Mutations in a minibinder against a bacterial protein-glutamate methylesterase

The target was a bacterial protein-glutamate methylesterase, with this sequence: MVDLVVIGASWGGLRALRAVLAPLTPDFPAPILIVQHRSDEESALAELLARTCALTVREAEDKDRLQAGTVLLAPHGYHLLVEGDEAILSVDDPVRFSRPSIDVLLESAAEHGDRAVGVVLTGANADGAAGLAAIRRRGGIAIVQDPQSAERPQMPRAALAAVPDAQVRPLEQIGPELMRICAPSTARPGAA

The starting minibinder was: SREAELAEGLRRSYRRYDALMRSGTNPPEARRSLRLLLAFFDAYIEEAGQERAVAAFDRVLAE

Predicted starting complex, target first:
């Protein structure tokens, strides 16, 4: 059963993130961690998503416990990582990666093995491709926004090149797919 | 109507935010535009409720 979702998007990704989060219900059974590339400090993005989304949405704090139904965004100037059941903020120099790095988040999530889902959305560079490959190599699920539906197809294309067997979905279908993948089996609660 | 005025405020503030983020030329103004968008969203919630405010915001994003 998938118990962790990690998502990467480039700046200007408010539209993309809203589209992915919109169909998710308040009982969504997995934590969601997001790296959104951005050029300055903007806490209002998390607040706006929180007001439009049924899930709890906020910026991550160091050592936050991962909780189902909670969305954590990497704050500006920090890498966001998963370690066990915690979100970790790192000040390892983002100048070497220029931003919070999607690869850093996704590579850290690969330790969850087949319980992780990685998602790479619109963007103008190759960040996220290596991390998505790490998730897929460890048996996790890889989802790439259909490059033809992406405002900036370079990031999805790089991810798909790195993970040719990734699921390719148009933007509006990614949220529904996450609900399907992460949904507990209705037969399981009653089958016991 | 007041709801229509708020919807126009959502639209203008989002479009300014989006344009500034794409150009990268004025981060402080992009931040102010995003905060203004949030303020219009909250005013919309007060006027017409969250469900209608979210629907209006989604229409802006789809344009």
């Amino acid at each position: 059963m998938v118990d962790l979702v990690v998502i990467g998007a480039s700046w200007g990704g408010l539209r993309a993130l809203r589209a992915v989060l919109a169909p998710l219900t308040p009982d969504f059974p997995a934590p969601i961690l997001i790296v959104q590339h951005r050029s300055d400090e903007e806490s209002a993005l998390a607040e706006l998503l929180a007001r439009t989304c049924a899930l709890t949405v906020r910026e991550a704090e160091d050592k936050d416990r991962l909780q189902a139904g909670t969305v954590l965004l990497a704050p500006h100037g920090y890498h966001l990582l998963v370690e066990g059941d915690e979100a970790i903020l790192s000040v390892d120099d983002p100048v070497r990666f220029s931003r919070p790095s999607i690869d850093v988040l996704l590579e850290s999530a690969a330790e969850h093995g087949d319980r992780a889902v990685g998602v790479v959305l619109t963007g103008a560079n190759a960040d996220g491709a290596a991390g998505l490959a790490a998730i897929r190599r460890r048996g996790g699920i890889a989802i790439v926004q259909d490059p033809q539906s992406a405002e900036r197809p370079q990031m999805p294309r790089a991810a798909l090149a790195a993970v040719p067997d990734a699921q390719v979905r148009p933007l509006e279908q990614i949220g529904p797919e996450l609900m399907r993948i992460c949904a507990p089996s209705t037969a399981r609660p009653g089958a016991a | 109507s007041r709801e229509a005025e708020l919807a126009e405020g959502l639209r203008r503030s989002y479009r300014r935010y989006d344009a500034l983020m794409r150009s990268g030329t004025n981060p402080p103004e992009a931040r102010r535009s995003l905060r203004l968008l949030l303020a219009f969203f909250d005013a919309y919630i007060e006027e017409a409720g969250q469900e209608r405010a979210v629907a209006a915001f989604d229409r802006v994003l789809a344009e």

Every structure and binding outcome described here was predicted computationally rather than measured.

The first variant changed glutamine 50 to arginine, in the binder's third helix, and was predicted to stabilize the complex. Gln50 had hydrogen bonded to the backbone of the target's Arg51. Arginine kept that bond and also reached the backbone of the target's Cys53, probably because its long side chain ends in a spread of donors well suited to carbonyl oxygens. The binder's Leu38 also settled against the target's Ala44. This variant became the current lead.

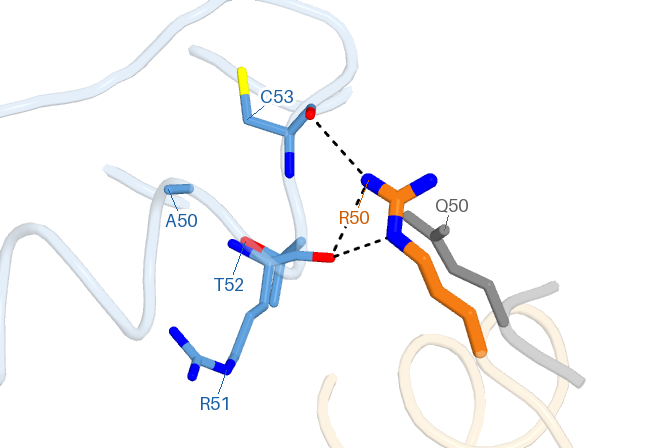
Glutamine 50 to arginine, with the old side chain in gray, the new one in orange, and target residues Ala50, Arg51, Thr52 and Cys53 in blue. The close-ups each come from a single predicted structure, whose polar contacts are dashed; a bond that most other predictions lack is treated as absent in the text.

Changing methionine 21 to glutamate, in the first helix, left the predicted stability about the same. Methionine had rested on the target's Trp11, whereas glutamate hydrogen bonded to the target's Ser39, and the binder's Leu38 lost its new contact. A nonpolar interaction seems to have been traded for a polar one of similar worth. The lead kept Met21.

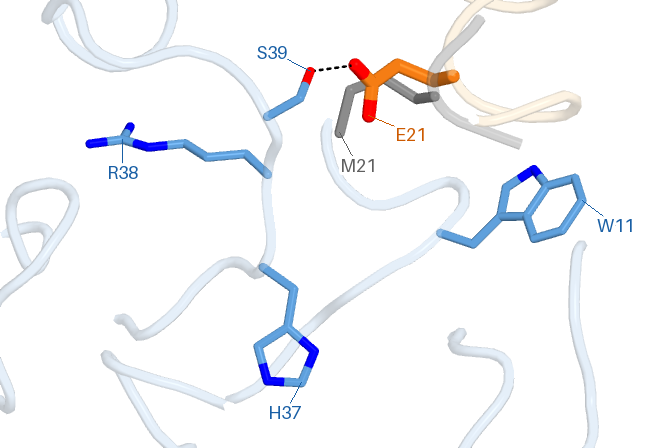
Methionine 21 to glutamate, beside the target's Trp11, His37, Arg38 and Ser39.

Arginine 35 to lysine in the second helix, together with aspartate 58 to methionine in the third, was predicted to destabilize the complex greatly. Arg35 and Asp58 had formed salt bridges with the target's Glu42 and Arg18, respectively. In a shifted pose, lysine lay against the target's Glu41 and methionine only grazed its Arg51 and Thr52, while the binder's Tyr14 and Tyr17 came off the target's Leu14. The charge pairs may have held the binder in register, though the two mutations could not be judged separately.

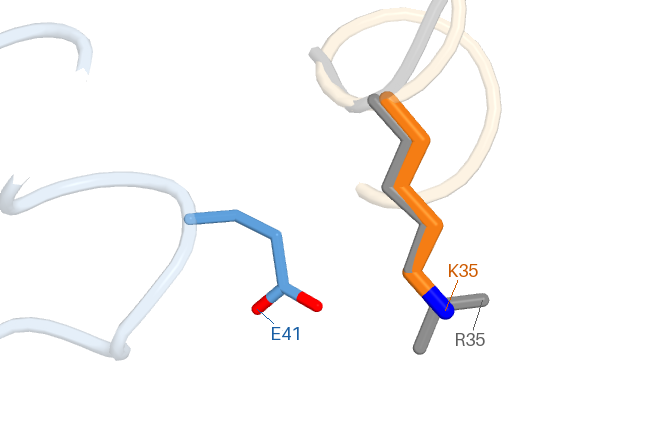
Arginine 35 to lysine near the target's Glu41, with the old binder superimposed on the new pose.

On its own, aspartate 58 to tryptophan was predicted to be strongly destabilizing. The binder could not be placed reliably, so there were no new contacts to interpret. A bulky, neutral indole cannot replace a carboxylate in a salt bridge, which suggests that the pairing with the target's Arg18 mattered.

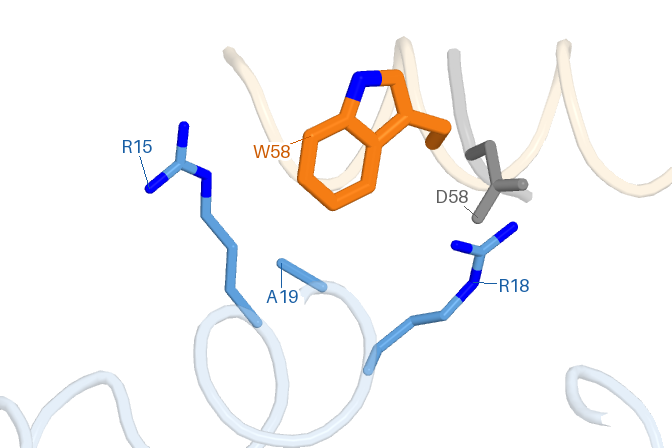
Aspartate 58 to tryptophan, shown with the target's Arg15, Arg18 and Ala19.

The next variant combined leucine 37 to glutamine, in the second helix, with aspartate 58 to glutamate, and was predicted to destabilize the complex severely. No dependable pose emerged. Glutamine put a polar amide where leucine had touched the target's Leu48, while glutamate kept the charge facing the target's Arg18 but lengthened the side chain. Either change, or both, could have been responsible.

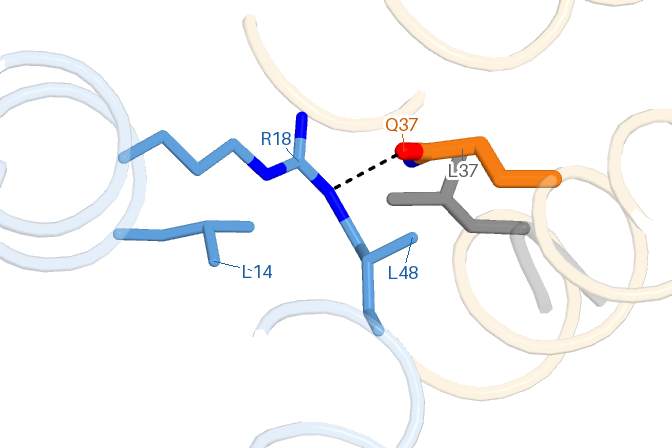
Leucine 37 to glutamine, shown with the target's Leu14, Arg18 and Leu48.

Aspartate 18 to serine and methionine 21 to glutamate, both in the first helix, were together predicted to stabilize the complex. Asp18 had sat near the like charge of the target's Glu151, which the neutral serine merely brushed. Glu21 now lay against the target's Trp11 and hydrogen bonded to the backbone of its Gly12. Among other adjustments, the binder's Arg22 exchanged a salt bridge with the target's Glu151 for contact with its Arg152, and the binder's Arg50 lost its added backbone bond.

Because Glu21 alone had made little difference, Ser18 appears to have tipped the balance, plausibly by relieving charge repulsion, although it was never tried without Glu21. Both mutations joined Arg50 in the current lead.

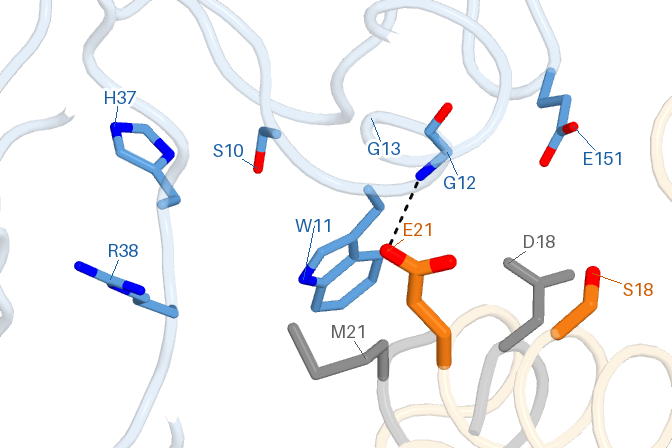
Aspartate 18 to serine and methionine 21 to glutamate, with target residues including Trp11, Gly12 and Glu151.

Pairing glutamate 21 to asparagine with arginine 31 to tyrosine, in the second helix, gave a large predicted destabilization. The shorter asparagine scarcely reached the target's Trp11 and Gly12. Tyrosine stayed against the target's Asp40 and Glu42 and hydrogen bonded to the latter, but could not reproduce arginine's salt bridge to Asp40. The binder's Arg35 also switched from the target's Glu42 to its Glu47. This acidic loop may prefer cationic partners, but the loss of reach at position 21 could have mattered as much.

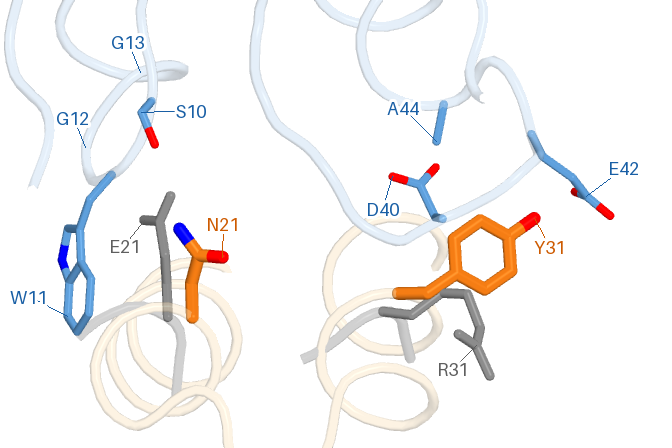
Glutamate 21 to asparagine and arginine 31 to tyrosine, with target residues including Trp11, Gly12, Asp40 and Glu42.

Mutating glutamate 21 to tryptophan was predicted to destabilize the complex. The indole leaned on the target's Ser10 and Trp11 but made no hydrogen bond to the Gly12 backbone, and the binder's Arg35 lost its packing against the target's Glu42. A large, rigid ring may fit this loop less well than a slender, flexible chain. Glu21 stayed.

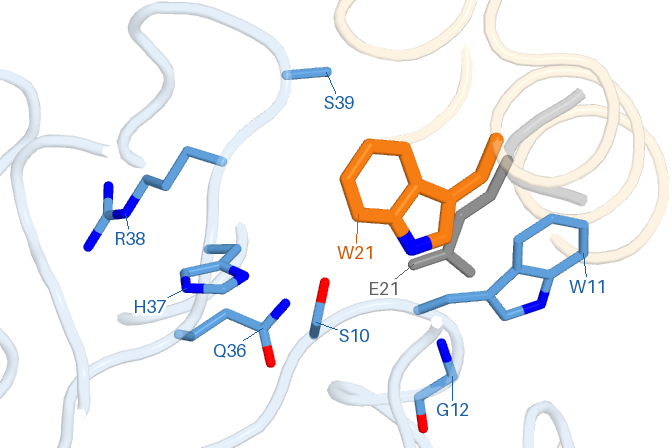
Glutamate 21 to tryptophan, beside target residues Ser10 to Gly12 and Gln36 to Ser39.

In the second helix, phenylalanine 41 to leucine was predicted to stabilize the complex. The phenyl ring had touched the target's Leu48, Arg51 and Thr52, whereas leucine touched only Arg51, so local contacts did not explain the gain. The binder's Arg50 did recover its hydrogen bond to the backbone of the target's Cys53, and perhaps the smaller side chain let the neighboring helix seat more comfortably. Leu41 was carried forward in the current lead.

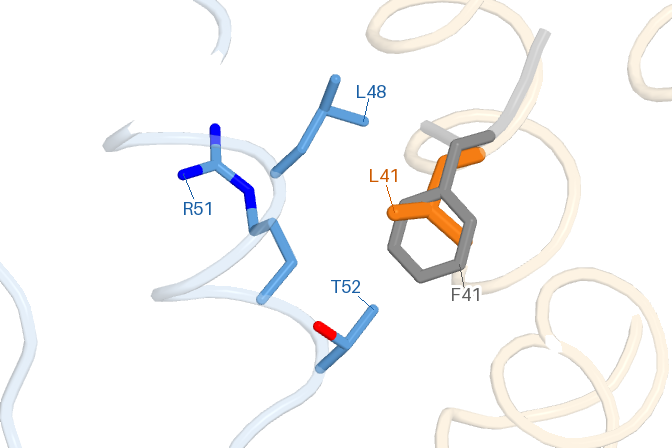
Phenylalanine 41 to leucine, beside the target's Leu48, Arg51 and Thr52.

A variant with proline 27 to tyrosine in the second helix and phenylalanine 57 to valine in the third was predicted to destabilize the complex markedly. Tyrosine rested on the target's Ser39, which proline had only skimmed. Phe57 had spanned the target's Arg18, Leu48 and Thr52, but valine made no consistent contact, and the binder's Tyr14 and Leu34 parted from the target's Leu14 and Leu48, respectively. An underfilled hydrophobic patch is a likely explanation, though replacing the proline may have contributed.

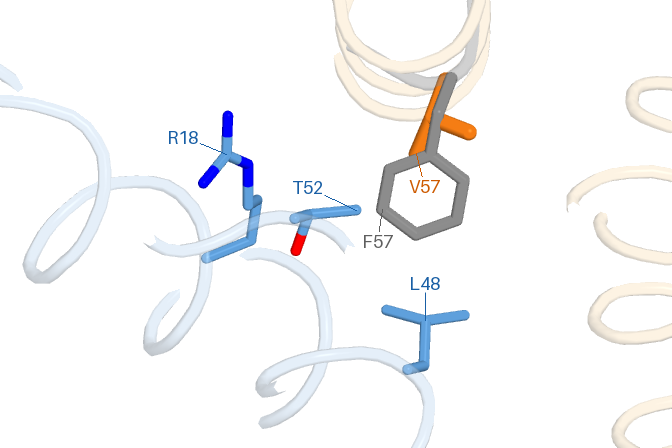
Phenylalanine 57 to valine, shown with the target's Arg18, Leu48 and Thr52.

Arginine 22 to isoleucine in the first helix, with leucine 34 to serine in the second, had little effect on predicted stability. Arg22 had made a backbone hydrogen bond with the target's Arg152, whereas isoleucine lay against the target's Trp11, and the binder's Glu21 turned from Trp11 and Gly12 to the target's Ser39. Leu34 had covered the target's Ala44, Leu45 and Leu48. Serine retained only Ala44 but hydrogen bonded to its backbone. Gains and losses apparently balanced, and neither mutation was kept.

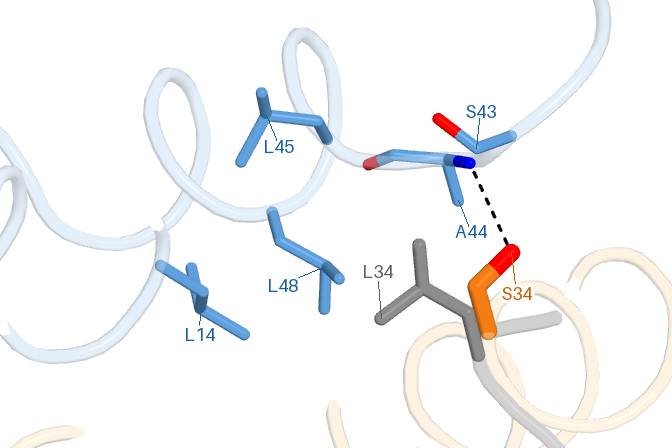
Leucine 34 to serine, with target residues including Ala44, Leu45 and Leu48.

Together, arginine 35 to histidine and leucine 61 to isoleucine, near the end of the third helix, were predicted to destabilize the complex. Histidine still touched the target's Ala44 but lost the salt bridge to its Glu42, as might be expected of a shorter, mostly neutral side chain. Isoleucine stayed on the target's Arg18 but gave up leucine's packing and backbone hydrogen bond with its Arg15. Either loss could account for the result.

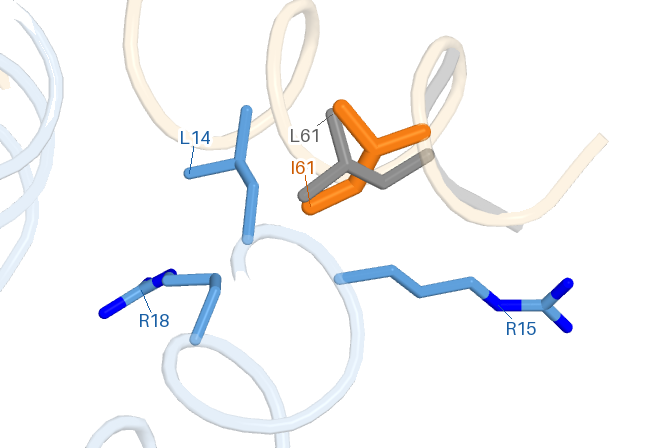
Leucine 61 to isoleucine, beside the target's Leu14, Arg15 and Arg18.

Leucine 34 to glutamate was predicted neither to stabilize nor to destabilize the complex appreciably. In place of leucine's hydrophobic contacts with the target's Leu45 and Leu48, glutamate hydrogen bonded to the target's Ser43 and to the backbone of Ala44 and Leu45. Those residues begin a helix, where free amide groups suit a carboxylate, so the new bonds probably offset the lost packing. The binder's Glu21 also let go of the target's Gly12. The lead retained Leu34.

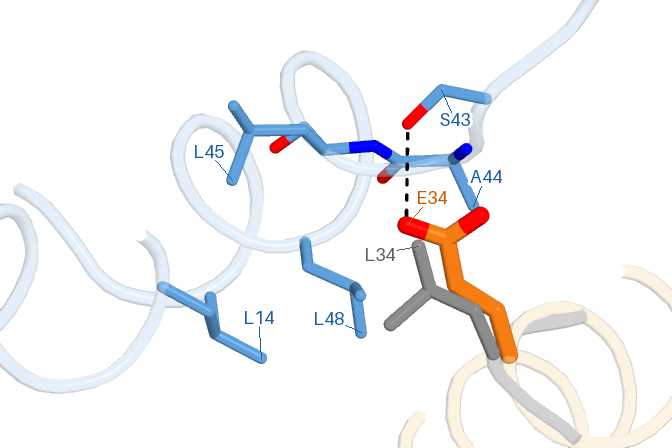
Leucine 34 to glutamate, with target residues including Ser43, Ala44, Leu45 and Leu48.

With aspartate 42 to glutamine, in the second helix, the complex was predicted to be greatly destabilized. Asp42 had formed a salt bridge with the target's Arg51. The binder now adopted a different pose, in which the neutral glutamine hydrogen bonded to the target's Ser43 and Ala44. Such a rearrangement from a single mutation suggests that the charge pair helped fix the binder's orientation.

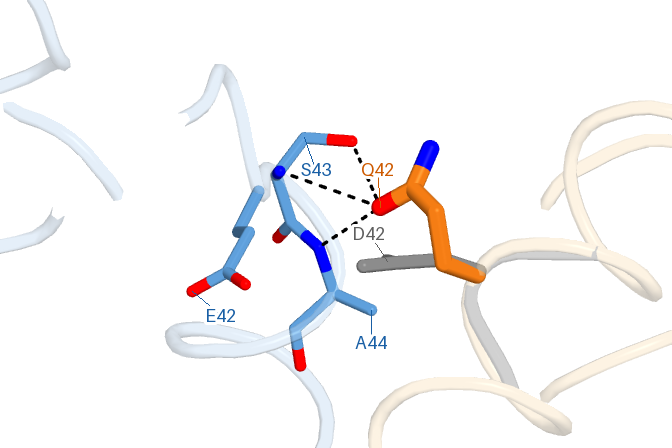
Aspartate 42 to glutamine near the target's Glu42, Ser43 and Ala44, with the old binder superimposed on the new pose.

Tyrosine 17 to glutamine, in the first helix, combined with leucine 37 to phenylalanine, was predicted to destabilize the complex substantially. In the lead, Tyr17 made only glancing contact with the target's Leu14, and Leu37 sat against its Leu48. The variant's placement was too uncertain to read. Phenylalanine may have crowded the interface, or losing the tyrosine may have disturbed the binder's own packing.

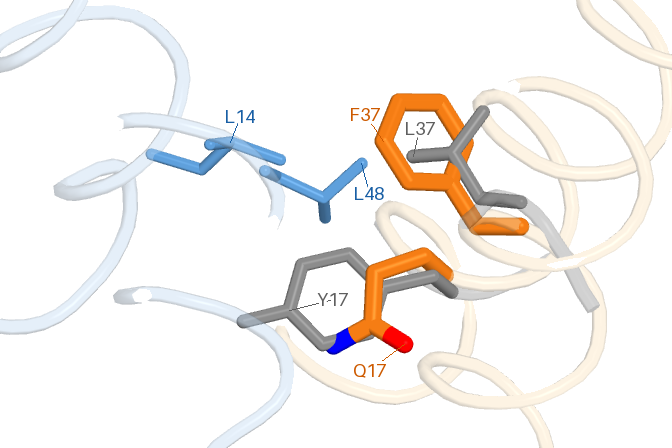
Tyrosine 17 to glutamine and leucine 37 to phenylalanine, overlaid on the earlier design's pose beside the target's Leu14 and Leu48.

Two mutations in the second helix, leucine 38 to asparagine and aspartate 42 to lysine, were predicted to be highly destabilizing. Leu38 had nestled among the target's Glu47, Leu48 and Arg51, with Asp42 pairing with that same arginine. No trustworthy pose was obtained, but a small polar amide would be expected to pack poorly there, and lysine to repel Arg51.

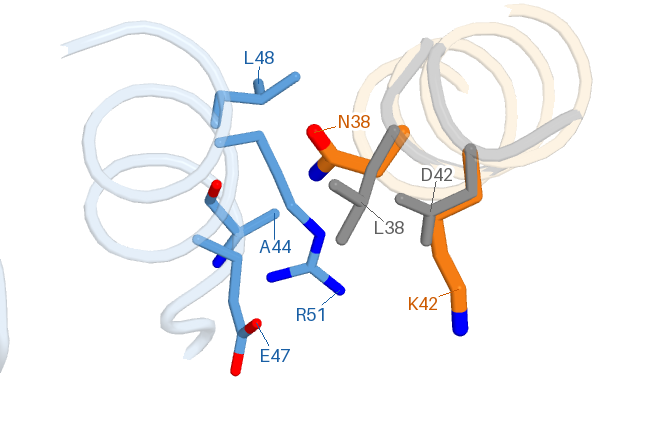
Leucine 38 to asparagine and aspartate 42 to lysine, overlaid on the earlier design's pose beside the target's Ala44, Glu47, Leu48 and Arg51.

Changing arginine 22 to lysine left the predicted stability essentially unchanged. Lysine preserved both the positive charge and the backbone hydrogen bond with the target's Arg152, so the guanidinium group seemed dispensable here. The lead kept Arg22.

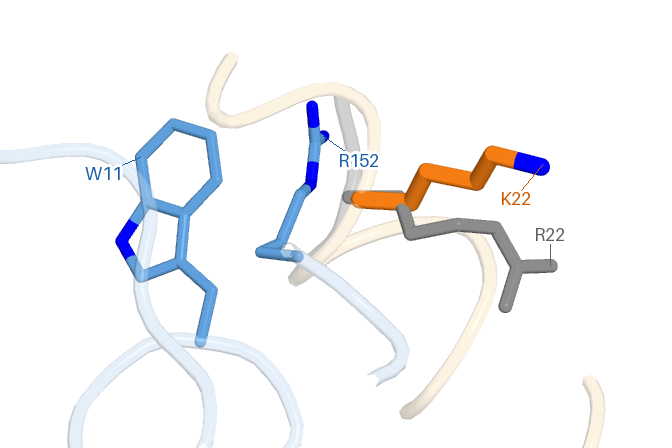
Arginine 22 to lysine, beside the target's Trp11 and Arg152.

The best design overall carried aspartate 18 to serine, methionine 21 to glutamate, phenylalanine 41 to leucine and glutamine 50 to arginine. Its interface was modelled with confidence, and the complex was predicted to be far more stable than the starting one.

Its sequence was: SREAELAEGLRRSYRRYSALERSGTNPPEARRSLRLLLAFLDAYIEEAGRERAVAAFDRVLAE

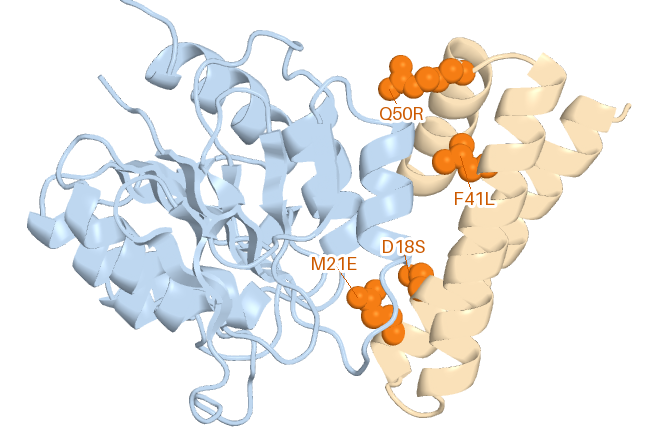
The whole final complex, with the target in pale blue, the binder in pale orange, and side chains that differ from the start as orange spheres.

For this target, the predictions favored a hydrophobic center ringed by complementary charges. The binder's Leu34, Leu37, Leu38 and Phe57 gathered around the target's Leu48, flanked by Tyr14 on the target's Leu14 and Leu61 on its Arg15 and Arg18. Single mutations gave the clearest support to aspartates at binder positions 42 and 58, facing the target's Arg51 and Arg18, to arginine at 50 for reaching the target's backbone, and to leucine over phenylalanine at 41. Arginines at 31 and 35 appeared to suit the target's Asp40 and Glu42, though that evidence came from paired mutations. A neutral serine at 18, near the target's Glu151, was favored in combination with glutamate at 21.

Binder position 22 was tolerant, and position 34 accepted polar side chains that could hydrogen bond to the start of the target's helix. The predictions argued against removing the negative charge at 42 or 58 and against tryptophan at 21. Less certainly, since these changes never came alone, they disfavored shrinking Phe57 or replacing the leucines at 37, 38 and 61.